# Side-chain substitutions in a minibinder against a Flavobacteriaceae thioredoxin domain-containing protein

The surface covered by the binder consisted of two short helical stretches and their neighbouring loops, with aromatic and aliphatic side chains lying beside several basic ones. It belonged to a thioredoxin domain-containing protein from Flavobacteriaceae, and the sequence used may represent a single domain. All structures and binding outcomes were computed, and none was measured.

Target sequence: MKILTTLTVVLFSTLGFAQASLPNVQLKDLQGKTVNLSEYNSRQNPVIVSFWATWCAPCIKELKTFSKHYKQWQDEFGAELIAVSTDDAKTKNRVKSQVKGAGWQYTILMDDNHELKRALNVANIPYTLILHKGKVVFVHSGYTPGIETEIYKKLQSLSK

Starting sequence of the 63-residue minibinder: GPYDFYAYYYQKMEQFDEQEDELEEQNLSGEEKEKAEEQFDKQYAQFMEEMMEQWDQYEQQQQ

Computed backbone of the complex, before any changes:
Amino acid sequence: MKILTTLTVVLFSTLGFAQASLPNVQLKDLQGKTVNLSEYNSRQNPVIVSFWATWCAPCIKELKTFSKHYKQWQDEFGAELIAVSTDDAKTKNRVKSQVKGAGWQYTILMDDNHELKRALNVANIPYTLILHKGKVVFVHSGYTPGIETEIYKKLQSLSK
Amino acid sequence: GPYDFYAYYYQKMEQFDEQEDELEEQNLSGEEKEKAEEQFDKQYAQFMEEMMEQWDQYEQQQQ
């Protein structure tokens, strides 16, 4: 008489995806001061991290656009922007020239051995992430005109 | 198009790489080194401004 169907309860865990934080990686700023990226995980304000290089024309275009909005993002949201150069030993000396020439007020960190780029699996630049209270809450890979509007909307949503 | 900007950009970056290599071979120090670096920085900044201005104009024409 009929087989008792074993009800296999597949418990689909609704565990949220573990949100990435910034890793324990040490980079130097333009003055040679060492900064550990994991220190940003304790910040209460939004932290924008932008990966770029001096040889990356779309990166430069994007960061030029961001510079027109950066004071607004700071004033309205307390946002910090960290521009992480992926220039290697051949081109890293050009980073100062680019930052000085553009008048950028960003924090500049040097990832000249690509340790941070690899740790975050950054395949292509430009690459932008936003860290908020120890969690990565926004990621954009590649150049898209108008991304600064998406960044503003994201920052605005975090300030509620 | 954007291919033209990328090709031209990378060609100029190669020229700047050669200029930096030539400066390092001179083994300059003190004021000579500072002056040479300032001249290089000025050329680099002028190129970047001109290139990005051309790109801005191209994007405006596409709208």

On the target, Ala57, Pro58, Ile60, Lys61 and Lys64 formed one helical stretch, and Asn93, Arg94, Ser97 and Gln98 the other. Loops supplied Thr54, Trp55, Cys56, Asp88, Lys90, Thr91, Ile125, Pro126, Tyr143 and Pro145. The starting binder could not be placed on the target with confidence. Every substitution was made in the binder, and each variant was compared with the parent sequence, meaning the best design up to that point.

## 1. p.Tyr3Pro/p.Tyr10Lys/p.Met48Gln

The variant p.Tyr3Pro/p.Tyr10Lys/p.Met48Gln was a better predicted binder and became the parent sequence. Gln48, in helix 2, packed against target Gln98 and hydrogen-bonded to it, whereas Pro3 and Lys10, in helix 1, made no lasting contact. With three simultaneous changes and no reliable earlier pose, the gain could not be assigned to any one of them.

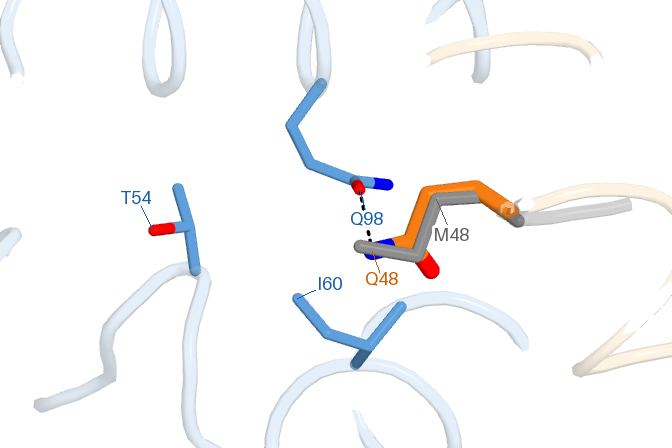
The substitution p.Met48Gln near target Thr54, Ile60 and Gln98, with the old side chain in gray, the new one in orange and target residues in blue. Dashes in these pictures mark polar contacts in a single prediction; the description keeps to bonds found in a majority of the models.

## 2. p.Phe47Leu

With p.Phe47Leu, predicted affinity increased greatly, and the substitution was carried forward. Neither side chain at this helix 2 position made steady contact with the target, but the binder shifted. Its Tyr9 left target Thr54, Trp55 and Ala57, while its Tyr6 settled against target Trp55 and Cys56 and hydrogen-bonded to the backbone of Ile125. The smaller leucine may have acted indirectly, by altering how the binder's helices packed together.

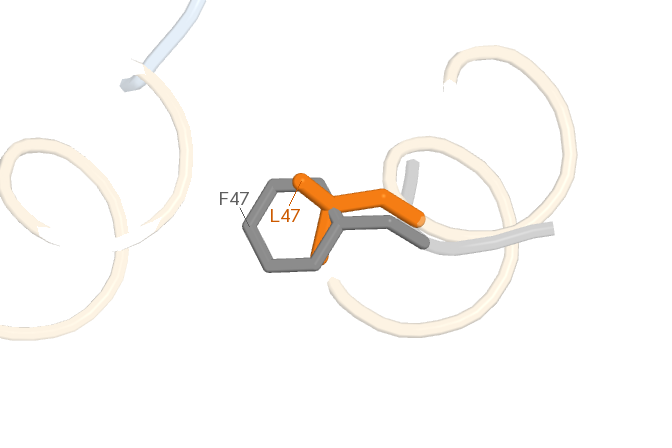
The substitution p.Phe47Leu, with the old binder superimposed on the new pose and no target residue near enough to draw.

## 3. p.Glu59Arg

The p.Glu59Arg variant ranked worse. In helix 2, Glu59 had formed a salt bridge with target Lys61. Arginine packed on target Tyr143 but put a positive charge beside that lysine, and repulsion was a plausible cause of the decline. Farther away, target Arg94 exchanged binder Asp41 for Asp17 as its salt-bridge partner.

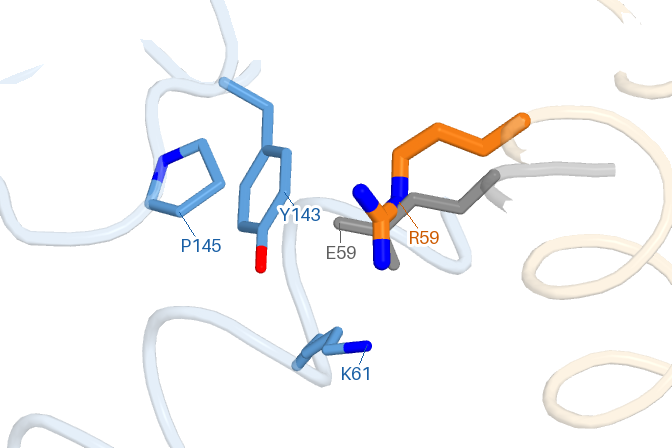
The substitution p.Glu59Arg beside target Lys61, Tyr143 and Pro145.

## 4. p.Met51Leu

The predicted effect of p.Met51Leu was strongly negative. Met51, in helix 2, had rested on target Trp55 and Ala57, and with leucine no dependable pose remained. Both residues are hydrophobic, so the result suggested a requirement for shape: methionine is unbranched and flexible, and may fit where the shorter, forked leucine cannot.

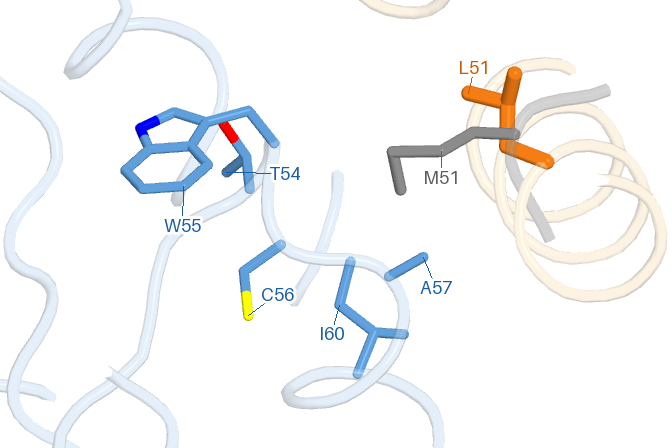
The substitution p.Met51Leu with target Thr54, Trp55, Cys56, Ala57 and Ile60.

## 5. p.Asp56Arg/p.Glu59Tyr

Combining p.Asp56Arg/p.Glu59Tyr gave a far poorer predicted binder. Both original helix 2 residues had formed salt bridges with target Lys61, and the variant could no longer be docked confidently. Removing both acids while adding a positive charge probably made this part of the binder incompatible with the lysine, although the two contributions were not separated.

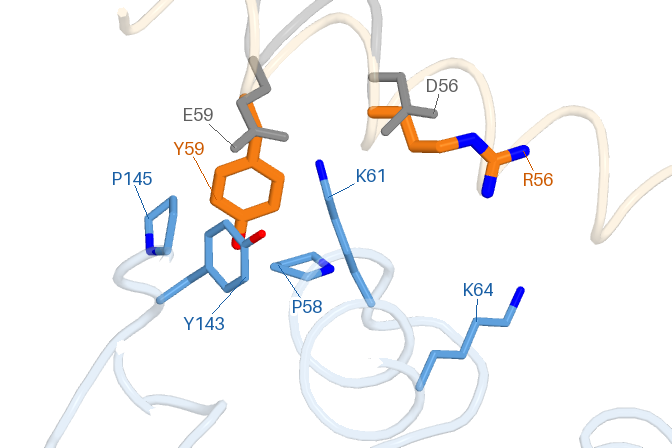
The substitutions p.Asp56Arg/p.Glu59Tyr, overlaid on the earlier pose, with target Pro58, Lys61, Lys64, Tyr143 and Pro145.

## 6. p.Met51Lys

By the model, p.Met51Lys made the design much less likely to bind. The methionine's packing on target Trp55 and Ala57 again gave way to an uncertain pose. Lysine is unbranched and flexible too, but its charged tip is costly to bury. Together with the leucine result, this implied that the site needed both methionine's shape and its nonpolar character.

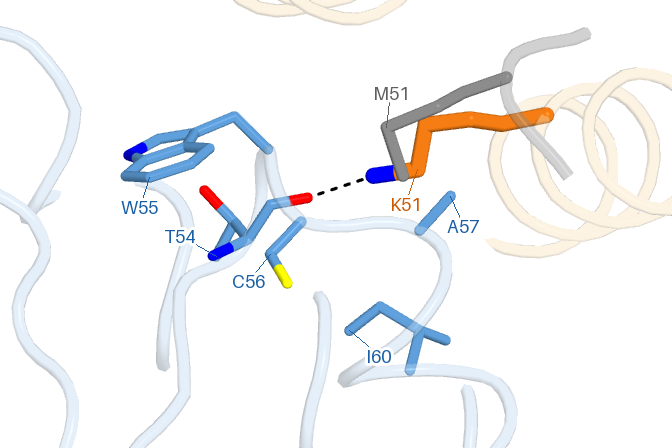
The substitution p.Met51Lys with target Thr54, Trp55, Cys56, Ala57 and Ile60.

## 7. p.Phe40Trp

Predicted affinity decreased with p.Phe40Trp. Phe40, in helix 2, had only grazed target Arg94, and the larger tryptophan held no regular contact with the target. Binder Asp17 replaced Asp41 in the salt bridge to Arg94, and binder Tyr44 gained packing on target Ser97. These changes did not clearly explain the decline.

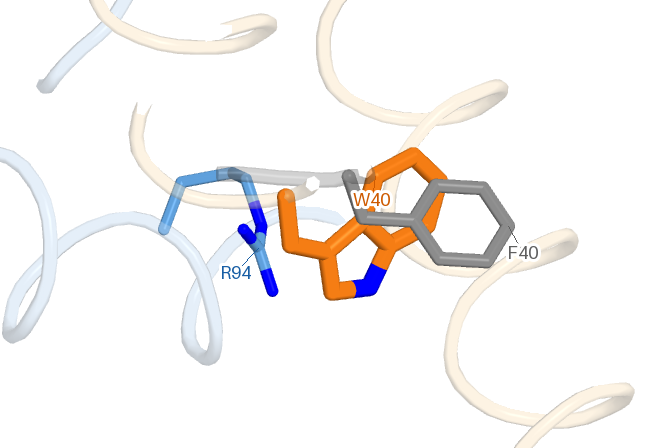
The substitution p.Phe40Trp near target Arg94.

## 8. p.Glu14Gln/p.Glu20Ser

The double variant p.Glu14Gln/p.Glu20Ser ranked far worse. In helix 1, Gln14 relieved the like-charge pairing of Glu14 with target Asp88 and kept its packing on Lys90, but lost Thr91. Ser20 scarcely reached target Arg94, with which Glu20 had formed a salt bridge. Binder Asp17 gained a bridge to that arginine, yet the loss of two acids facing a basic region may have mattered more. Neither substitution was made alone.

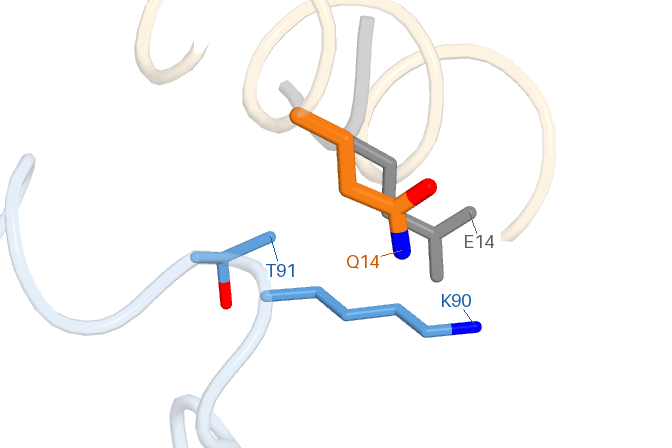
The substitution p.Glu14Gln beside target Lys90 and Thr91.

## 9. p.Tyr44Arg

Introducing p.Tyr44Arg had a large negative predicted effect. Tyr44, in helix 2, had packed against target Arg94, and its replacement left the binder without a credible placement. An aromatic ring can lie favorably against arginine, whereas a second positive charge was likely to repel it.

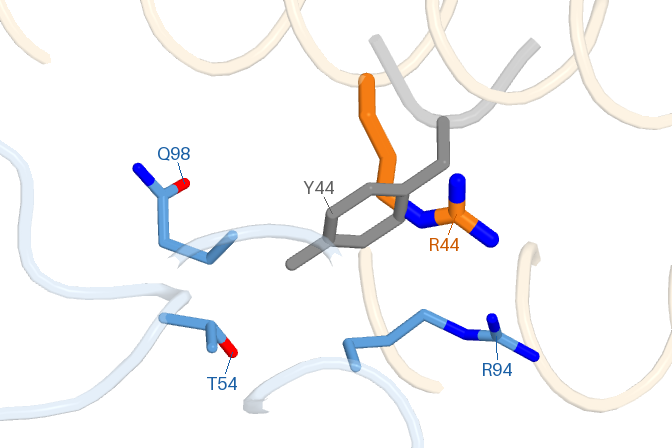
The substitution p.Tyr44Arg near target Thr54, Arg94 and Gln98.

## 10. p.Met13Thr

The p.Met13Thr variant was a much poorer predicted binder. Met13 had extended from helix 1 to target Trp55 and Thr91, but threonine kept neither contact. The pose moved: binder Tyr6 lost target Cys56, Pro58 and its hydrogen bond to the Ile125 backbone, while binder Tyr9 and Asp17 gained contacts with target Arg94. A short, polar side chain apparently could not anchor the helix here.

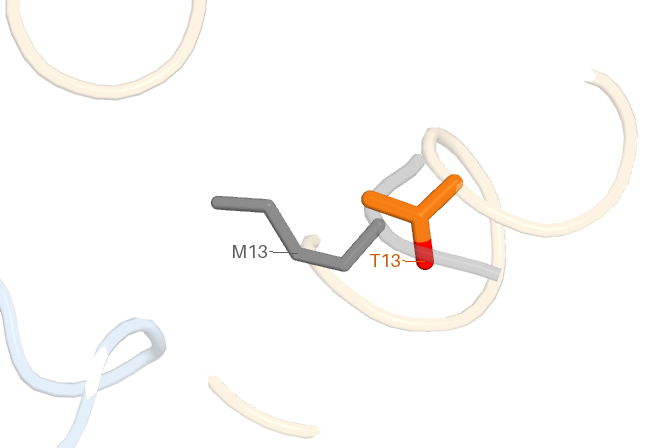
The substitution p.Met13Thr, with the old binder superimposed on the new pose and no target residue within drawing distance.

## 11. p.Pro2Ile/p.Phe16Met

With p.Pro2Ile/p.Phe16Met, the design was more likely to bind, by the model, and both substitutions entered the parent sequence. In helix 1, position 2 stayed clear of the target, while Met16 packed on target Arg94, which Phe16 had not steadily touched. Binder Met13 also reached Arg94, Asp17 took over the salt bridge from Asp41, and Tyr9 gained packing on target Trp55. Closer packing around the arginine may have helped, but a contribution from Ile2 could not be excluded.

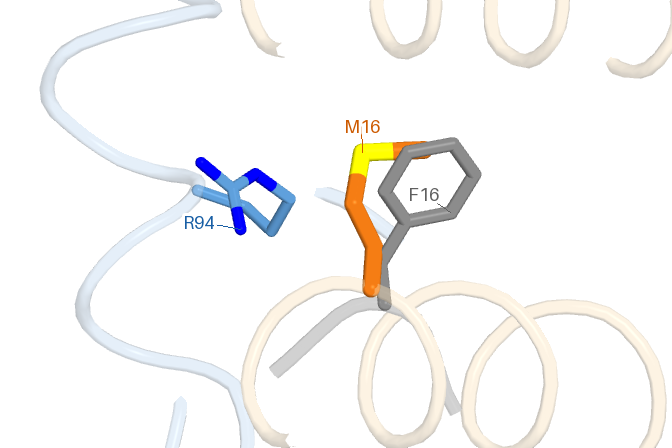
The substitution p.Phe16Met beside target Arg94.

## 12. p.Met13Phe

Predicted affinity was essentially unchanged by p.Met13Phe, and methionine was retained. Met13 had touched target Trp55, Thr91 and Arg94, whereas phenylalanine touched only Trp55. Some neighbouring packing was lost, but binder Asp17 gained a hydrogen bond to target Asn93 and binder Asp41 a salt bridge to Arg94. Set against the threonine result, this suggested that position 13 chiefly needed a large hydrophobic group able to reach the target's tryptophan.

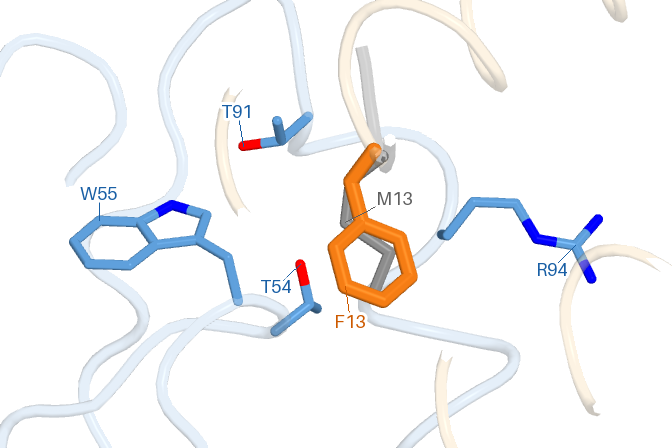
The substitution p.Met13Phe with target Thr54, Trp55, Thr91 and Arg94.

## 13. p.Asp21Gln

The p.Asp21Gln variant ranked about level with the parent sequence and was not adopted. It lost the hydrogen bond from this helix 1 position to target Asn93, and binder Asp17 lost one to the backbone of target Lys92. Such bonds may have contributed little because water can readily replace them at the edge of an interface.

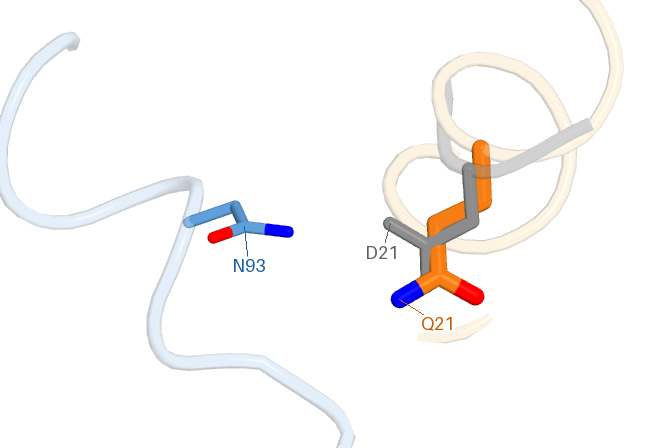
The substitution p.Asp21Gln near target Asn93.

## 14. p.Tyr44Glu

For p.Tyr44Glu the predicted effect was positive, and the variant became the parent sequence. Tyr44 had packed on target Arg94, Ser97 and Gln98, hydrogen-bonding to the last. Glutamate kept the packing on Arg94, added a salt bridge to it and hydrogen-bonded to Ser97. Binder Phe40 gained packing on Arg94 as Met16 lost it, and binder Asp17 and Gln48 gained hydrogen bonds to target Asn93 and Ser97, respectively. The order of glutamate above tyrosine, with arginine far below, was consistent with charge complementarity to Arg94.

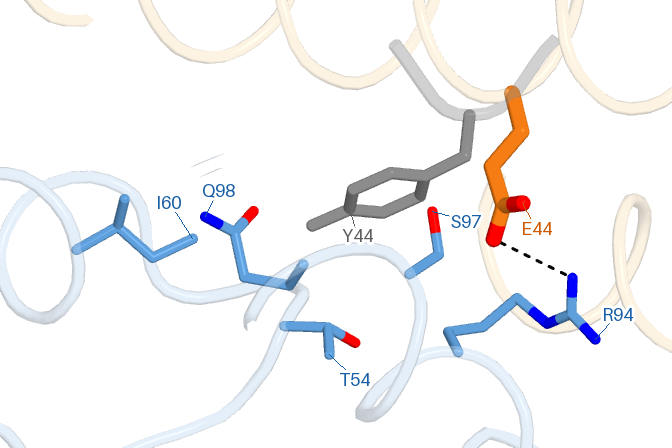
The substitution p.Tyr44Glu with target Thr54, Ile60, Arg94, Ser97 and Gln98.

## 15. p.Glu59Ala

The predicted effect of p.Glu59Ala was neutral, so glutamate stayed. Alanine gave up the salt bridge to target Lys61 and both the hydrogen bond and packing with Tyr143, and the binder's own Trp55 also lost Tyr143. These contacts therefore seemed dispensable, perhaps because binder Asp56 remained to pair with the lysine. The earlier penalty for arginine at position 59 more likely reflected the added positive charge than the missing bridge.

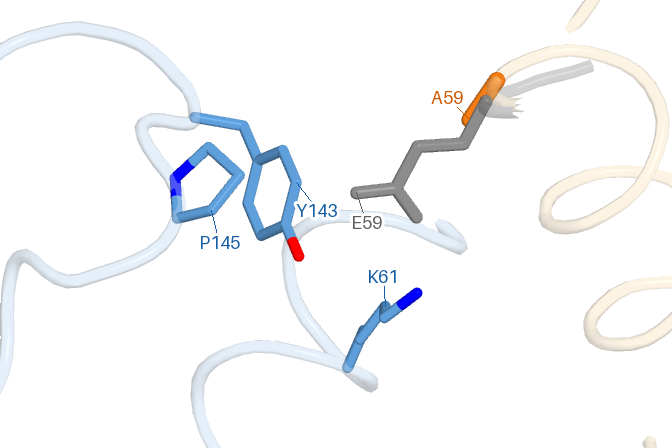
The substitution p.Glu59Ala beside target Lys61, Tyr143 and Pro145.

## 16. p.Glu14Arg

The p.Glu14Arg variant was neither a better nor a poorer predicted binder, and the parent sequence was kept. Arginine turned the like-charge pairing with target Asp88 into a salt bridge and packed on Thr91 as well as Lys90. However, binder Lys10 lost its own bridge to Asp88, so one ion pair may simply have replaced another. This tolerance hinted, without proving it, that p.Glu20Ser had been the costlier change in variant 8.

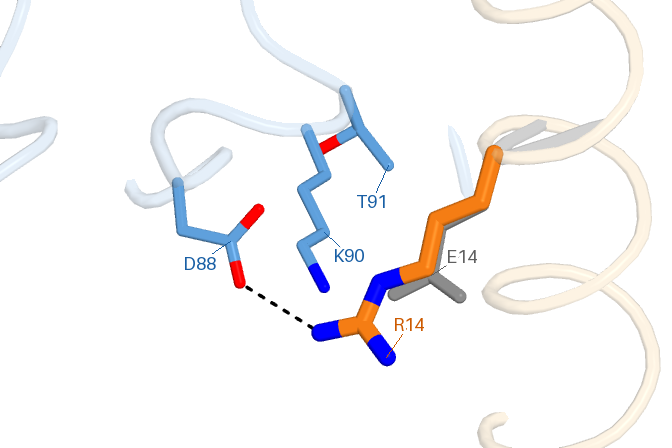
The substitution p.Glu14Arg with target Asp88, Lys90 and Thr91.

## 17. p.Met16Gln

Substituting p.Met16Gln decreased predicted affinity. Met16 had been only in marginal contact with target Arg94, and glutamine formed a hydrogen bond to it. Among other rearrangements along helix 1, however, binder Tyr9, Met13 and Asp17 lost their packing on target Trp55, Thr91 and Lys90, respectively. The polar residue may have unsettled the helix's position by more than one hydrogen bond could repay.

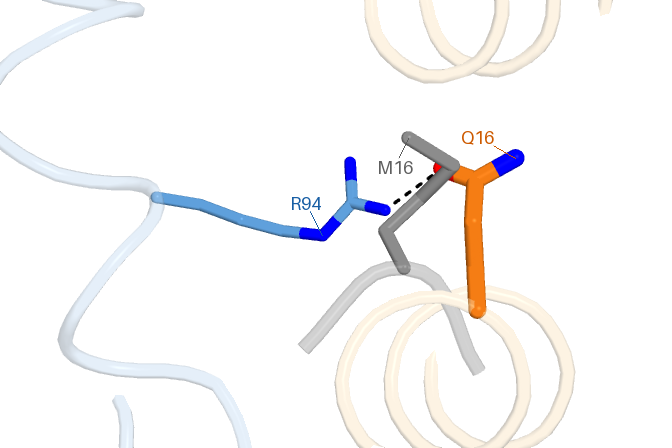
The substitution p.Met16Gln beside target Arg94.

## 18. p.Met16Asp

The p.Met16Asp variant ranked worse. Like methionine, aspartate only brushed target Arg94, forming no salt bridge despite its charge. The surrounding contacts changed as they had with glutamine, including the loss of binder Tyr9 from target Trp55. This shared pattern suggested that methionine's hydrophobic side chain supported its neighbours in a way neither polar residue could.

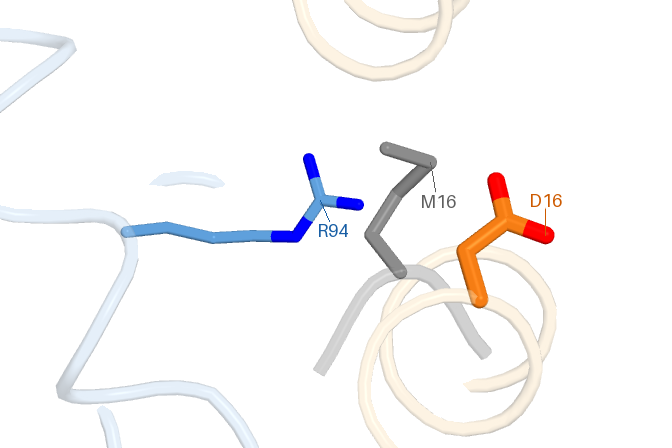
The substitution p.Met16Asp beside target Arg94.

## The final design and the requirements of the target

Variant 14 was the best design overall, ranking far better than the start, with a confidently predicted interface. It carried p.Pro2Ile/p.Tyr3Pro/p.Tyr10Lys/p.Phe16Met/p.Tyr44Glu/p.Phe47Leu/p.Met48Gln.

Final sequence: GIPDFYAYYKQKMEQMDEQEDELEEQNLSGEEKEKAEEQFDKQEAQLQEEMMEQWDQYEQQQQ

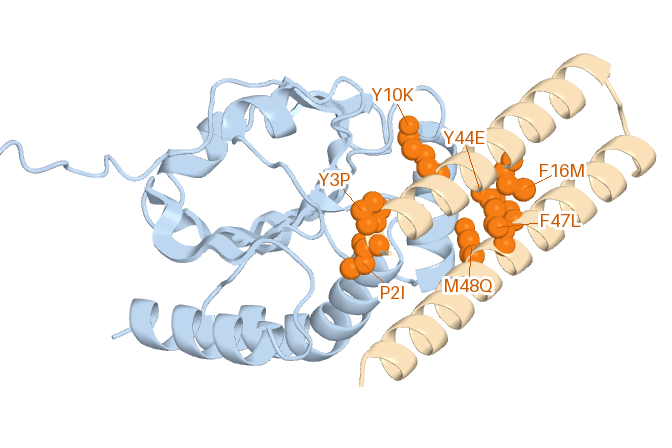
The final complex, with the target in pale blue, the binder in pale orange and side chains that differ from the start as orange spheres.

The predictions favored a hydrophobic cover over target Trp55 and Ala57. This called for methionine at binder position 51, rather than leucine or lysine, and methionine or phenylalanine at 13, rather than threonine. Binder Phe5, Tyr6, Tyr9, Met52 and Trp55 extended the cover, with Tyr6 also bonding to the target's Ile125 backbone, although these positions were not varied. With little or no target contact of their own, leucine was preferred to phenylalanine at binder position 47, and methionine to polar residues at 16.

Around target Arg94, the predictions favored acidic partners, supplied by binder Asp17, Glu20 and Glu44, with the evidence clearest at position 44. Near target Lys61, they supported keeping at least one acid at binder positions 56 and 59, while the side chains at 14 and 21 tolerated change. The features to avoid, by the model, were positive charge facing Arg94 or Lys61, the bulkier tryptophan at binder position 40, and short or charged replacements for the methionines lying on target Trp55.